Side-chain replacements in a minibinder against an Alternaria SH3b domain-containing protein

The target was an SH3b domain-containing protein from Alternaria.

Target sequence: MKVTALALAFLTSTAFALDPTVARRDPAAEMEKRAVVGATVLVDGLRYRTCPKTSCTAPGQYAKGTKIKLSCYTRTDTTTVNGDKGWAKVSGGVGNGRWVAMAKGTYVTWDAPLNAC

Starting binder: SAELERMQNETERAAERMSARERRRFLRAVLRAAPPRYRAEMREFLDQLRRNLDDDDRNDHDADQ

Co-folded model of the target and the binder:
Amino acid sequence: MKVTALALAFLTSTAFALDPTVARRDPAAEMEKRAVVGATVLVDGLRYRTCPKTSCTAPGQYAKGTKIKLSCYTRTDTTTVNGDKGWAKVSGGVGNGRWVAMAKGTYVTWDAPLNAC
Amino acid sequence: SAELERMQNETERAAERMSARERRRFLRAVLRAAPPRYRAEMREFLDQLRRNLDDDDRNDHDADQ
């Protein structure tokens, strides 16, 4: 009769695990589909540049705490900053289409994995 | 929206080519002309844009110092 508290506990766990709404949303697949990644600037005066080199013009700069979005990174033909060849491309907002040095995450931190450009 | 993003991109590229004085006049005109439904978002963007383009290095972190 009471398939008993143990069996009911199994059914309850199984039913929760079979929630179609949860099973349909694969977080890894959602992350792989992201074209744009949220990020936060960690230093005042972070230049955004016309190309991923410190020799390129910097039209402007971000203040510490600025929220930006990044579309991709490159390590090809870049200036190395703080031992890191990585530069990220800004997507949307002020600085759209410009580049910031990643500097091993000391100048900017980002909320999800970036894809290579 | 795609319309707002396009307006912002065009504004930013134009503003980058102006002196600080010309830029302030231009950005005020852009805000005045902005569709009412975008005006609040446009104001925030233009304020940020002006600050980021004004060459004030007093806080002075260059990303590659």
């Amino acid at each position: 009769m009471k398939v008993t508290a143990l069996a009911l506990a199994f059914l309850t766990s199984t039913a929760f695990a079979l929630d179609p709404t949860v099973a349909r949303r694969d977080p890894a697949a959602e992350m792989e589909k992201r074209a744009v990644v949220g990020a936060t600037v960690l230093v005042d005066g972070l230049r955004y540049r016309t190309c991923p080199k410190t020799s390129c013009t910097a039209p402007g700069q971000y203040a510490k705490g600025t929220k930006i979005k990044l579309s991709c990174y490159t390590r090809t033909d870049t200036t190395t900053v703080n031992g890191d060849k990585g530069w990220a491309k800004v997507s949307g907002g002020v600085g759209n289409g410009r580049w910031v040095a990643m500097a091993k995450g000391t100048y900017v931190t980002w909320d999800a994995p970036l894809n290579a450009c | 929206s795609a319309e707002l993003e396009r307006m912002q991109n065009e504004t930013e590229r134009a503003a980058e080519r102006m002196s600080a004085r010309e830029r302030r006049r231009f950005l005020r005109a852009v805000l005045r002309a902005a569709p009412p439904r975008y005006r609040a978002e446009m104001r925030e963007f233009l304020d940020q844009l002006r600050r980021n383009l004004d060459d004030d290095d007093r806080n002075d972190h260059d990303a590659d110092q």

Every structure and effect described here came from a computed prediction of the interface, not from measurement.

The first candidate changed N to S at position 52 and H to G at position 61, and ranked far worse than the start. In the binder's third helix, N52 had formed a backbone hydrogen bond with target Q61 and rested against Q61 and V94, while H61 had touched target V43. The variant could not be placed reliably, so any blame on the smaller side chains, or on glycine loosening the helix, remained an inference.

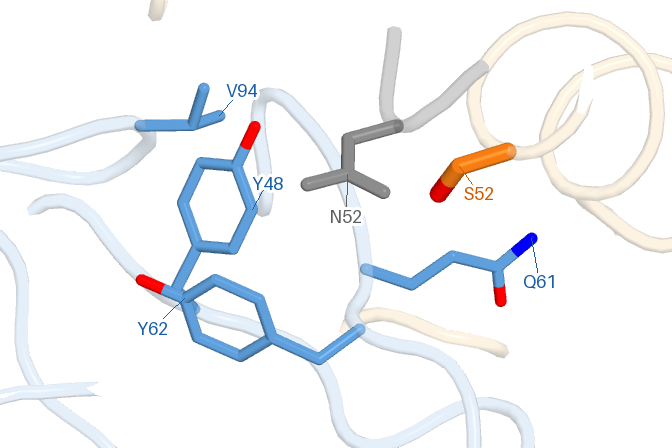
N to S at position 52, with the old side chain gray, the new one orange, and target Y48, Q61, Y62 and V94 blue. Throughout, dashed lines are the polar contacts of just the one model drawn; some don't hold up in repeat predictions, and the text doesn't count them.

Replacing R with N at position 13 and F with L at position 45 sent computed binding sharply down. Binder R13, in the first helix, had hydrogen-bonded to the backbone of target N96, and F45, in the third, had covered target G93 and V94. No dependable pose emerged, and the start remained the current lead.

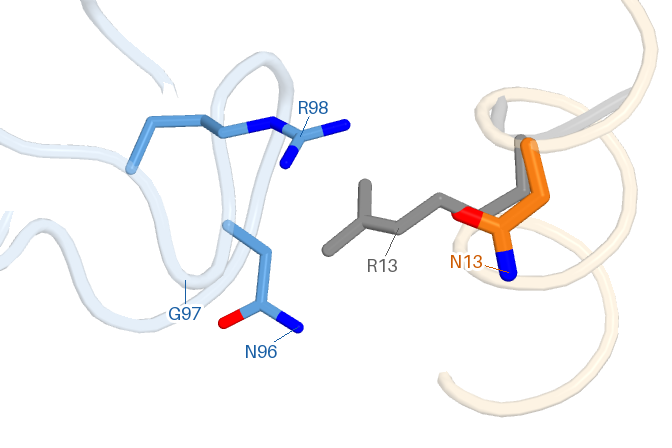
R to N at position 13, beside target N96, G97 and R98.

E to V at position 12 was predicted to be harmful. The glutamate had lain against target V94 and hydrogen-bonded to the backbone of G95. A valine side chain cannot make that bond and suits a helix less well, both plausible causes, although the variant's placement was uncertain.

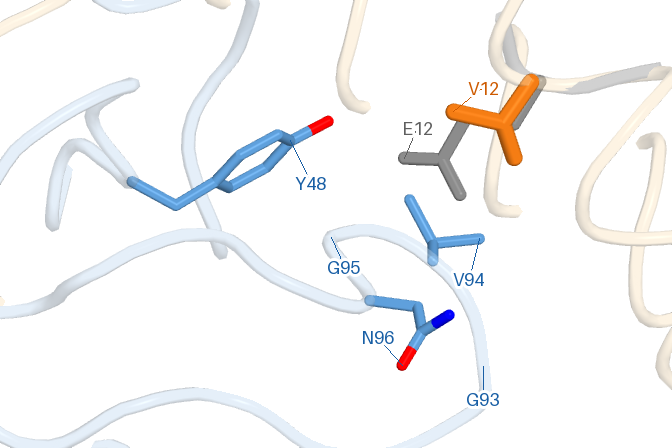
E to V at position 12, near target V94, G95 and N96.

With D to A at position 56 and D to N at position 57, the next candidate ranked better and became the current lead. Neither aspartate had held the target firmly. Binder A56 now sat against target G60, where a methyl group may fit more easily than a charged carboxylate. Binder N57 made no lasting contact, while N59 gained a backbone hydrogen bond to target R47. Either replacement could have been responsible.

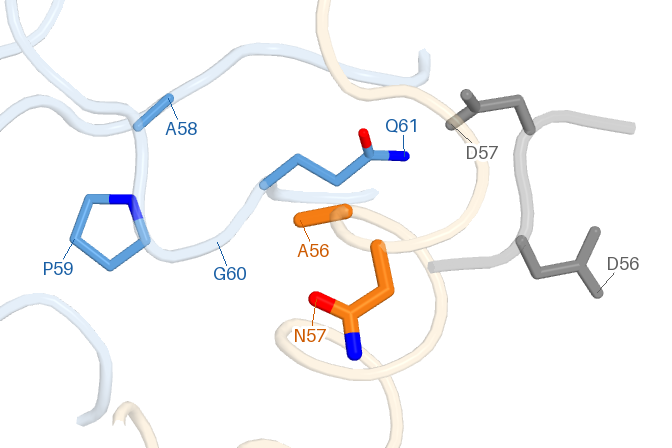
D to A at position 56 and D to N at position 57, by target P59, G60 and Q61.

Computed binding went up with D to A at position 62 and D to H at position 64, and both were kept. Position 62 exchanged a salt bridge with target R47 for a backbone hydrogen bond to it. In the binder's terminal loop, D64 had only grazed target T54 and V81, whereas H64 settled against V43. Together these changes apparently outweighed the lost salt bridge and a lost contact between binder Q65 and target Y107.

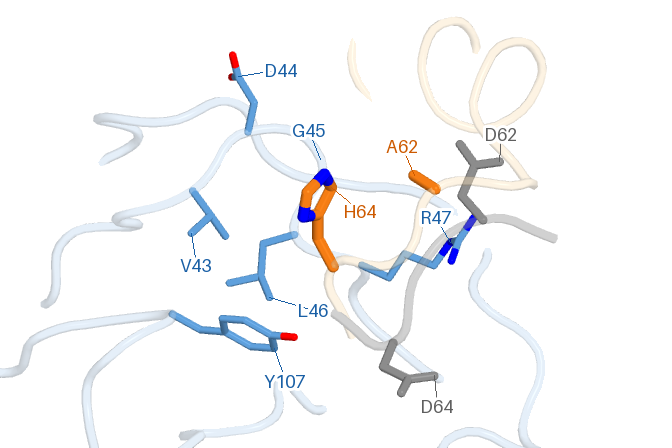
D to A at position 62 and D to H at position 64, near target V43, R47 and Y107.

R to D at position 13 with D to N at position 55 scored far below the current lead. Binder R13 had sat close to target R98, so reversing its charge might seem attractive. Yet D13 hardly reached R98 and lost the hydrogen bond to target N96, suggesting that arginine's reach mattered more than the repulsion. Position 55 went from resting on target Q61 to a backbone hydrogen bond with it, and binder A56 lost its Q61 contact, so that region may have shared the cost.

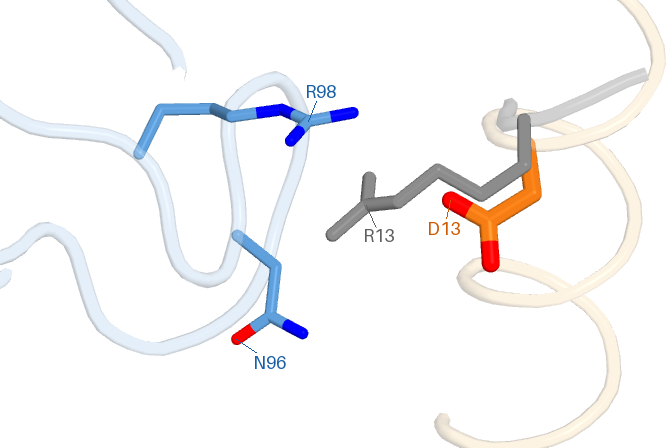
R to D at position 13, with target N96 and R98.

H to Y at position 64 was predicted to stabilize the complex and was carried forward. Histidine had touched only target V43. Tyrosine lay against V43, D44, L46 and Y107, and its backbone hydrogen-bonded with those of target G45 and R47. The larger ring probably filled this patch better and held the binder's tail where the backbones could pair.

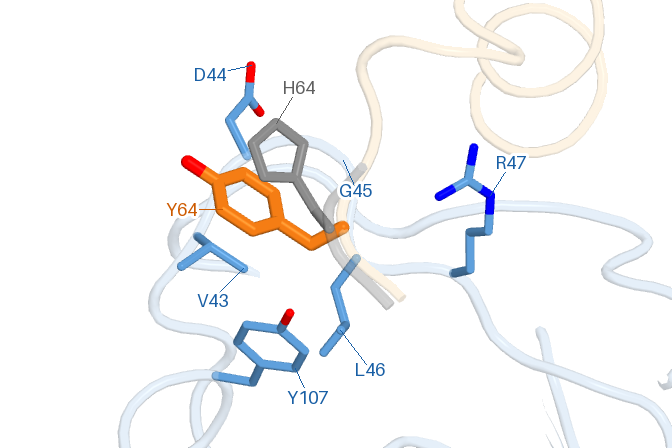
H to Y at position 64, among target V43 through R47 and Y107.

A candidate carrying L to H at position 49 and N to I at position 59 ranked far worse. Binder L49 had leaned on target V94, while N59 had no persistent contact in the current lead. A polar ring beside the nonpolar valine was the likelier problem, but there was no trustworthy pose to support that reading.

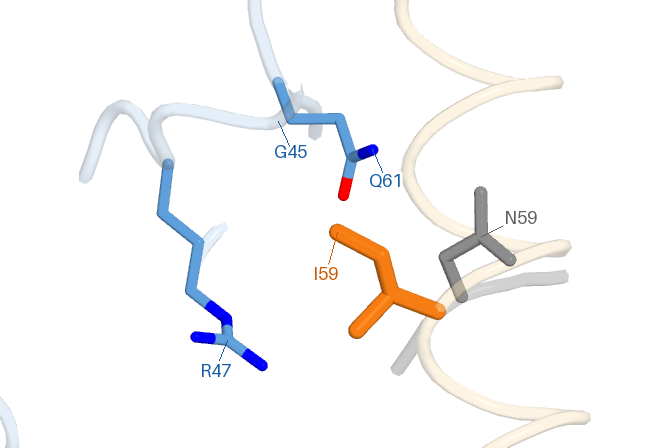
N to I at position 59, near target G45, R47 and Q61.

E to H at position 12 and L to Y at position 53 together drove computed binding far down. The pair removed the glutamate that engaged target V94 and G95, and put a bulky ring where leucine had skimmed target Y48, P59 and G60. The modelled complex was too uncertain to show what either new residue did.

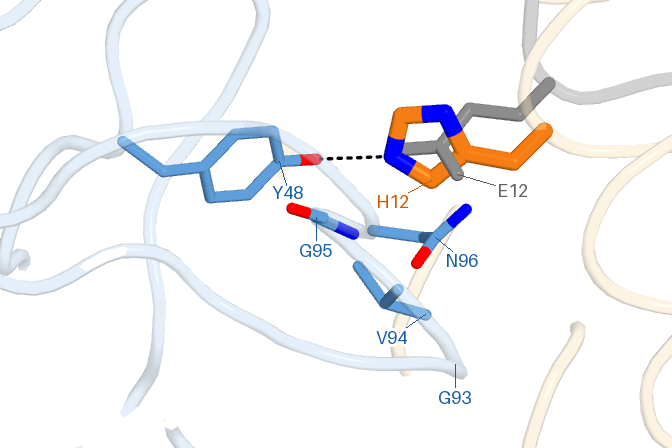
E to H at position 12, beside target Y48, V94 and G95.

E to M at position 12 with Y to D at position 64 was predicted to destabilize the complex greatly. Methionine lay along target V94, G95 and N96 but lacked the hydrogen bond to G95. Aspartate gave up tyrosine's broad contact and backbone pairing, merely brushing target R47 and Y107. Binder N52, A63 and Q65 also lost contacts.

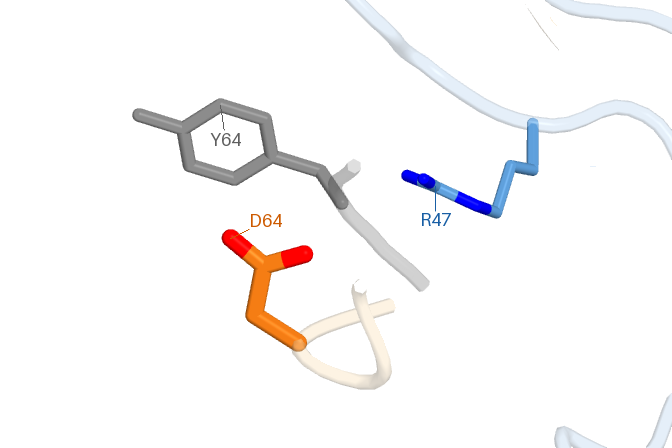
Y to D at position 64, with target R47.

The candidate with D to R at position 55 and Q to S at position 65 scored above the current lead and took its place. R55 kept the contact with target Q61, reached target A63 and formed a salt bridge with D44, so a long, positive side chain seemed to suit this acidic spot. S65 retained a backbone hydrogen bond to target R49 and contact with V81, while trading T54 for Y107. The share due to each replacement was unresolved.

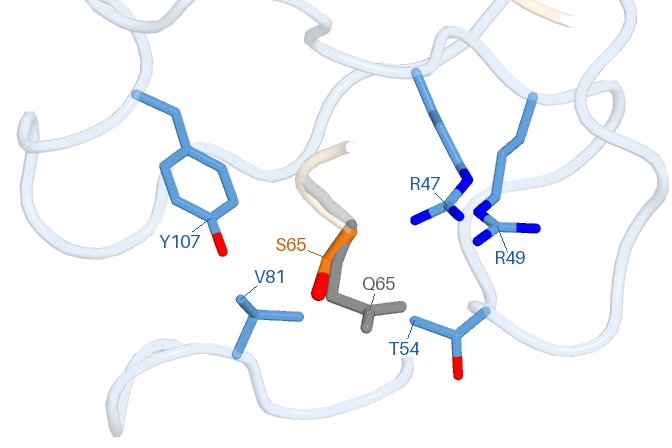
Q to S at position 65, near target R49, T54, V81 and Y107.

L to F at position 53 plus R to P at position 55 ranked far worse. Phenylalanine made only glancing contact with target P59, where leucine had rested, and proline lost all of arginine's contacts. Proline also lacks the backbone NH that a helix needs, which may explain why the binder shifted. New hydrogen bonds formed to target Y48 and Q61, but binder R13 slipped off target R98, and A56 off target G60 and Q61.

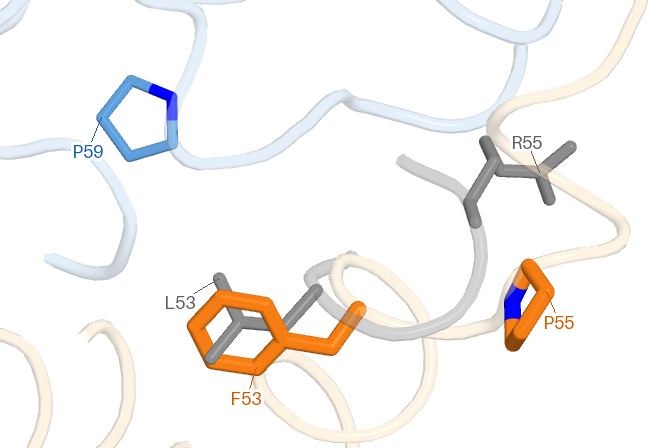
L to F at position 53 and R to P at position 55, with target P59.

D to H at position 60 and S to T at position 65 left computed binding about level and were not kept. H60 lost aspartate's salt bridge and backbone hydrogen bond to target R47, and T65 exchanged serine's contacts for a hydrogen bond to the target G45 backbone. Binder A63 and Y64 lost some packing, but new backbone bonds from binder N59 and A62 to target R47 may have compensated.

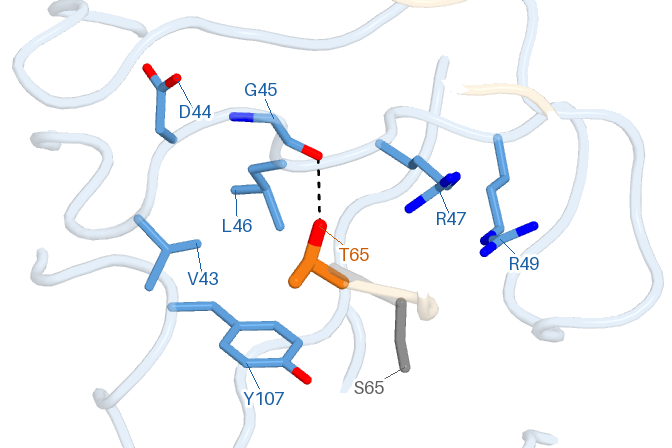
S to T at position 65, by target G45, R47, R49 and Y107.

Changing E to F at position 16 lowered computed binding. The ring kept contact with target P59 and added T57, but could not reproduce glutamate's salt bridge with R98. Binder R13 also lost its hold on target N96 and R98. The negative charge may therefore have helped the two arginines sit together.

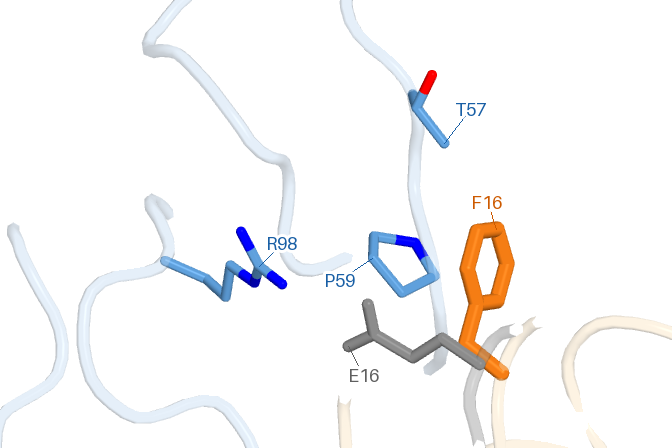
E to F at position 16, beside target T57, P59 and R98.

Q to M at position 48 was predicted to be harmless but no help, and the current lead stood. Methionine touched target V94, as glutamine had, and also reached T66. The position seemed to accept either a polar or a nonpolar flexible chain.

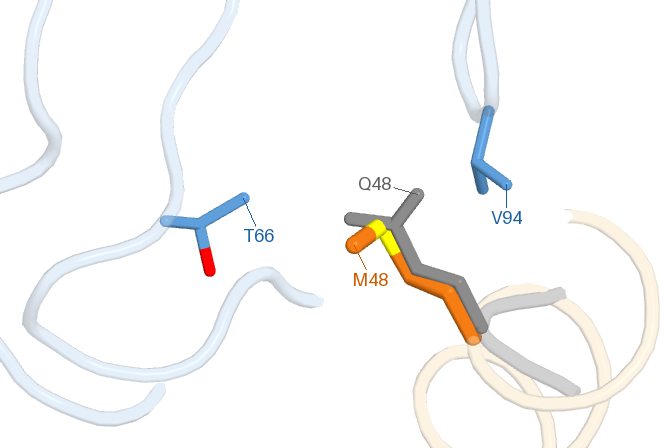
Q to M at position 48, with target T66 and V94.

E to M at position 12 and Y to D at position 64 were tried again, now alongside binder R55 and S65, and scored far below the current lead. This time no reliable pose was found. The hydrogen bond to target G95 and the ring against target V43, L46 and Y107 were presumably missed again.

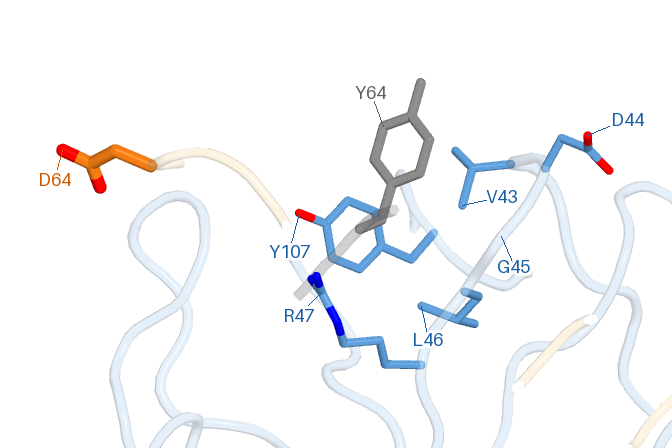
Y to D at position 64, near target V43, L46, R47 and Y107.

Computed binding went down with R to Y at position 55 and D to A at position 60. Tyrosine hydrogen-bonded to target D44 and lay against D44 and G45, while alanine preserved the backbone bond to target R47. However, the salt bridges to D44 and R47 were both gone, suggesting that charge pairing mattered at one or both sites.

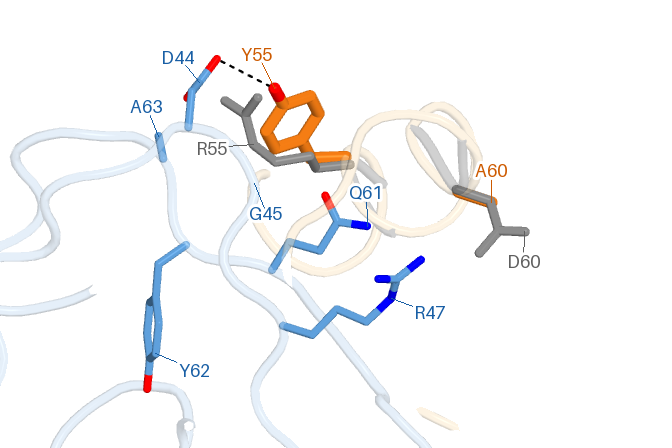
R to Y at position 55 and D to A at position 60, near target D44, G45 and R47.

E to I at position 12 combined with A to K at position 62 ranked worse. Isoleucine still touched target V94 but made no bond to G95, and lysine, like alanine before it, scarcely met target D44. Binder N52 also came off target V94, and binder A63 off target R47. The result again pointed to glutamate's polar tip, without isolating it.

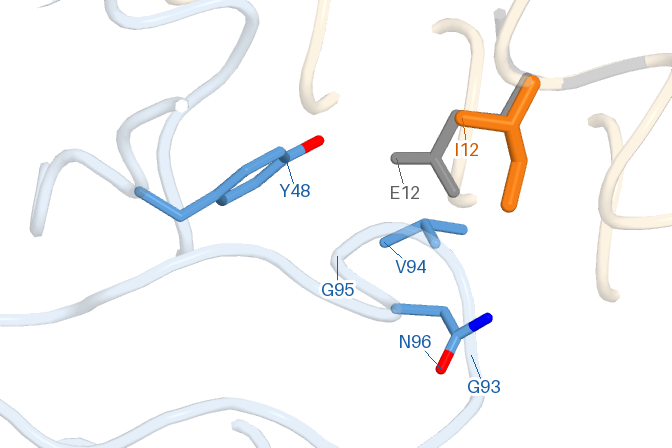
E to I at position 12, by target G93, V94 and G95.

R to E at position 13 with A to L at position 56 was predicted to be very harmful. Glutamate could not donate arginine's hydrogen bond to target N96, and leucine may have crowded target G60 and Q61, where alanine had fitted. Without a credible pose, both explanations stayed tentative.

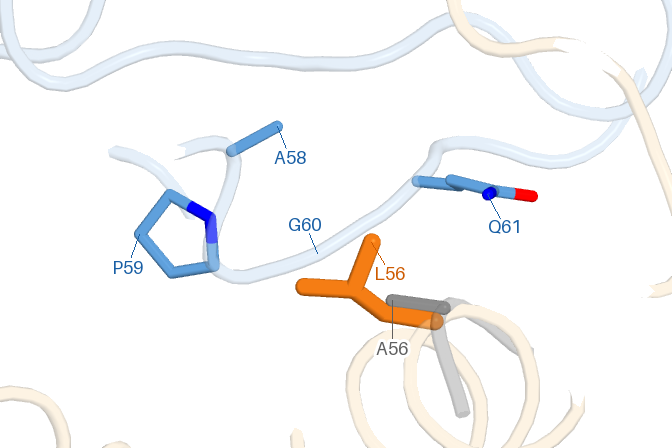
A to L at position 56, beside target P59, G60 and Q61.

The best design overall ranked far better than the start. It carried D to R at position 55, D to A at 56, D to N at 57, D to A at 62, D to Y at 64 (by way of H) and Q to S at 65.

Final binder: SAELERMQNETERAAERMSARERRRFLRAVLRAAPPRYRAEMREFLDQLRRNLDRANRNDHAAYS

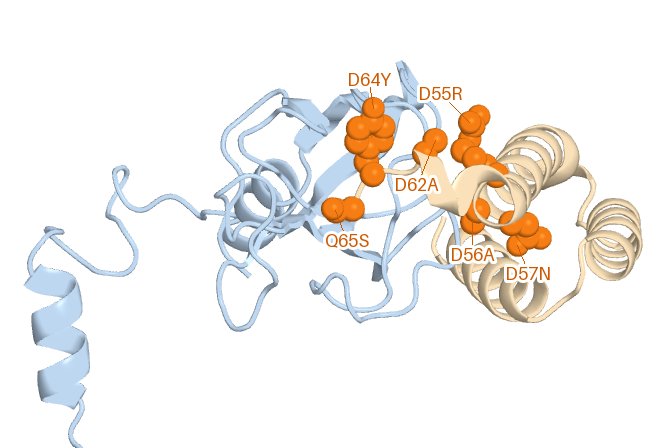
The final complex, with the target pale blue, the binder pale orange and side chains that differ from the start as orange spheres.

On the binder's first helix, the predictions favored glutamate at 12 to bond with the target G95 backbone, glutamate at 16 to pair with target R98, and probably arginine at 13 to reach target N96. On the third helix they favored retaining F45, L49 and N52 around target V94, with a small residue at 56 against target G60, a positive one at 55 facing target D44 and perhaps a negative one at 60 facing target R47. The evidence for position 13 and these third-helix positions came only from paired replacements. The clearest single gain was tyrosine at 64, spread across target V43, D44, L46 and Y107.

The predictions argued against nonpolar residues at binder positions 12 and 16 and, less directly, against acids at 13 or 64, bulk at 53 or 56, and proline or glycine within the third helix.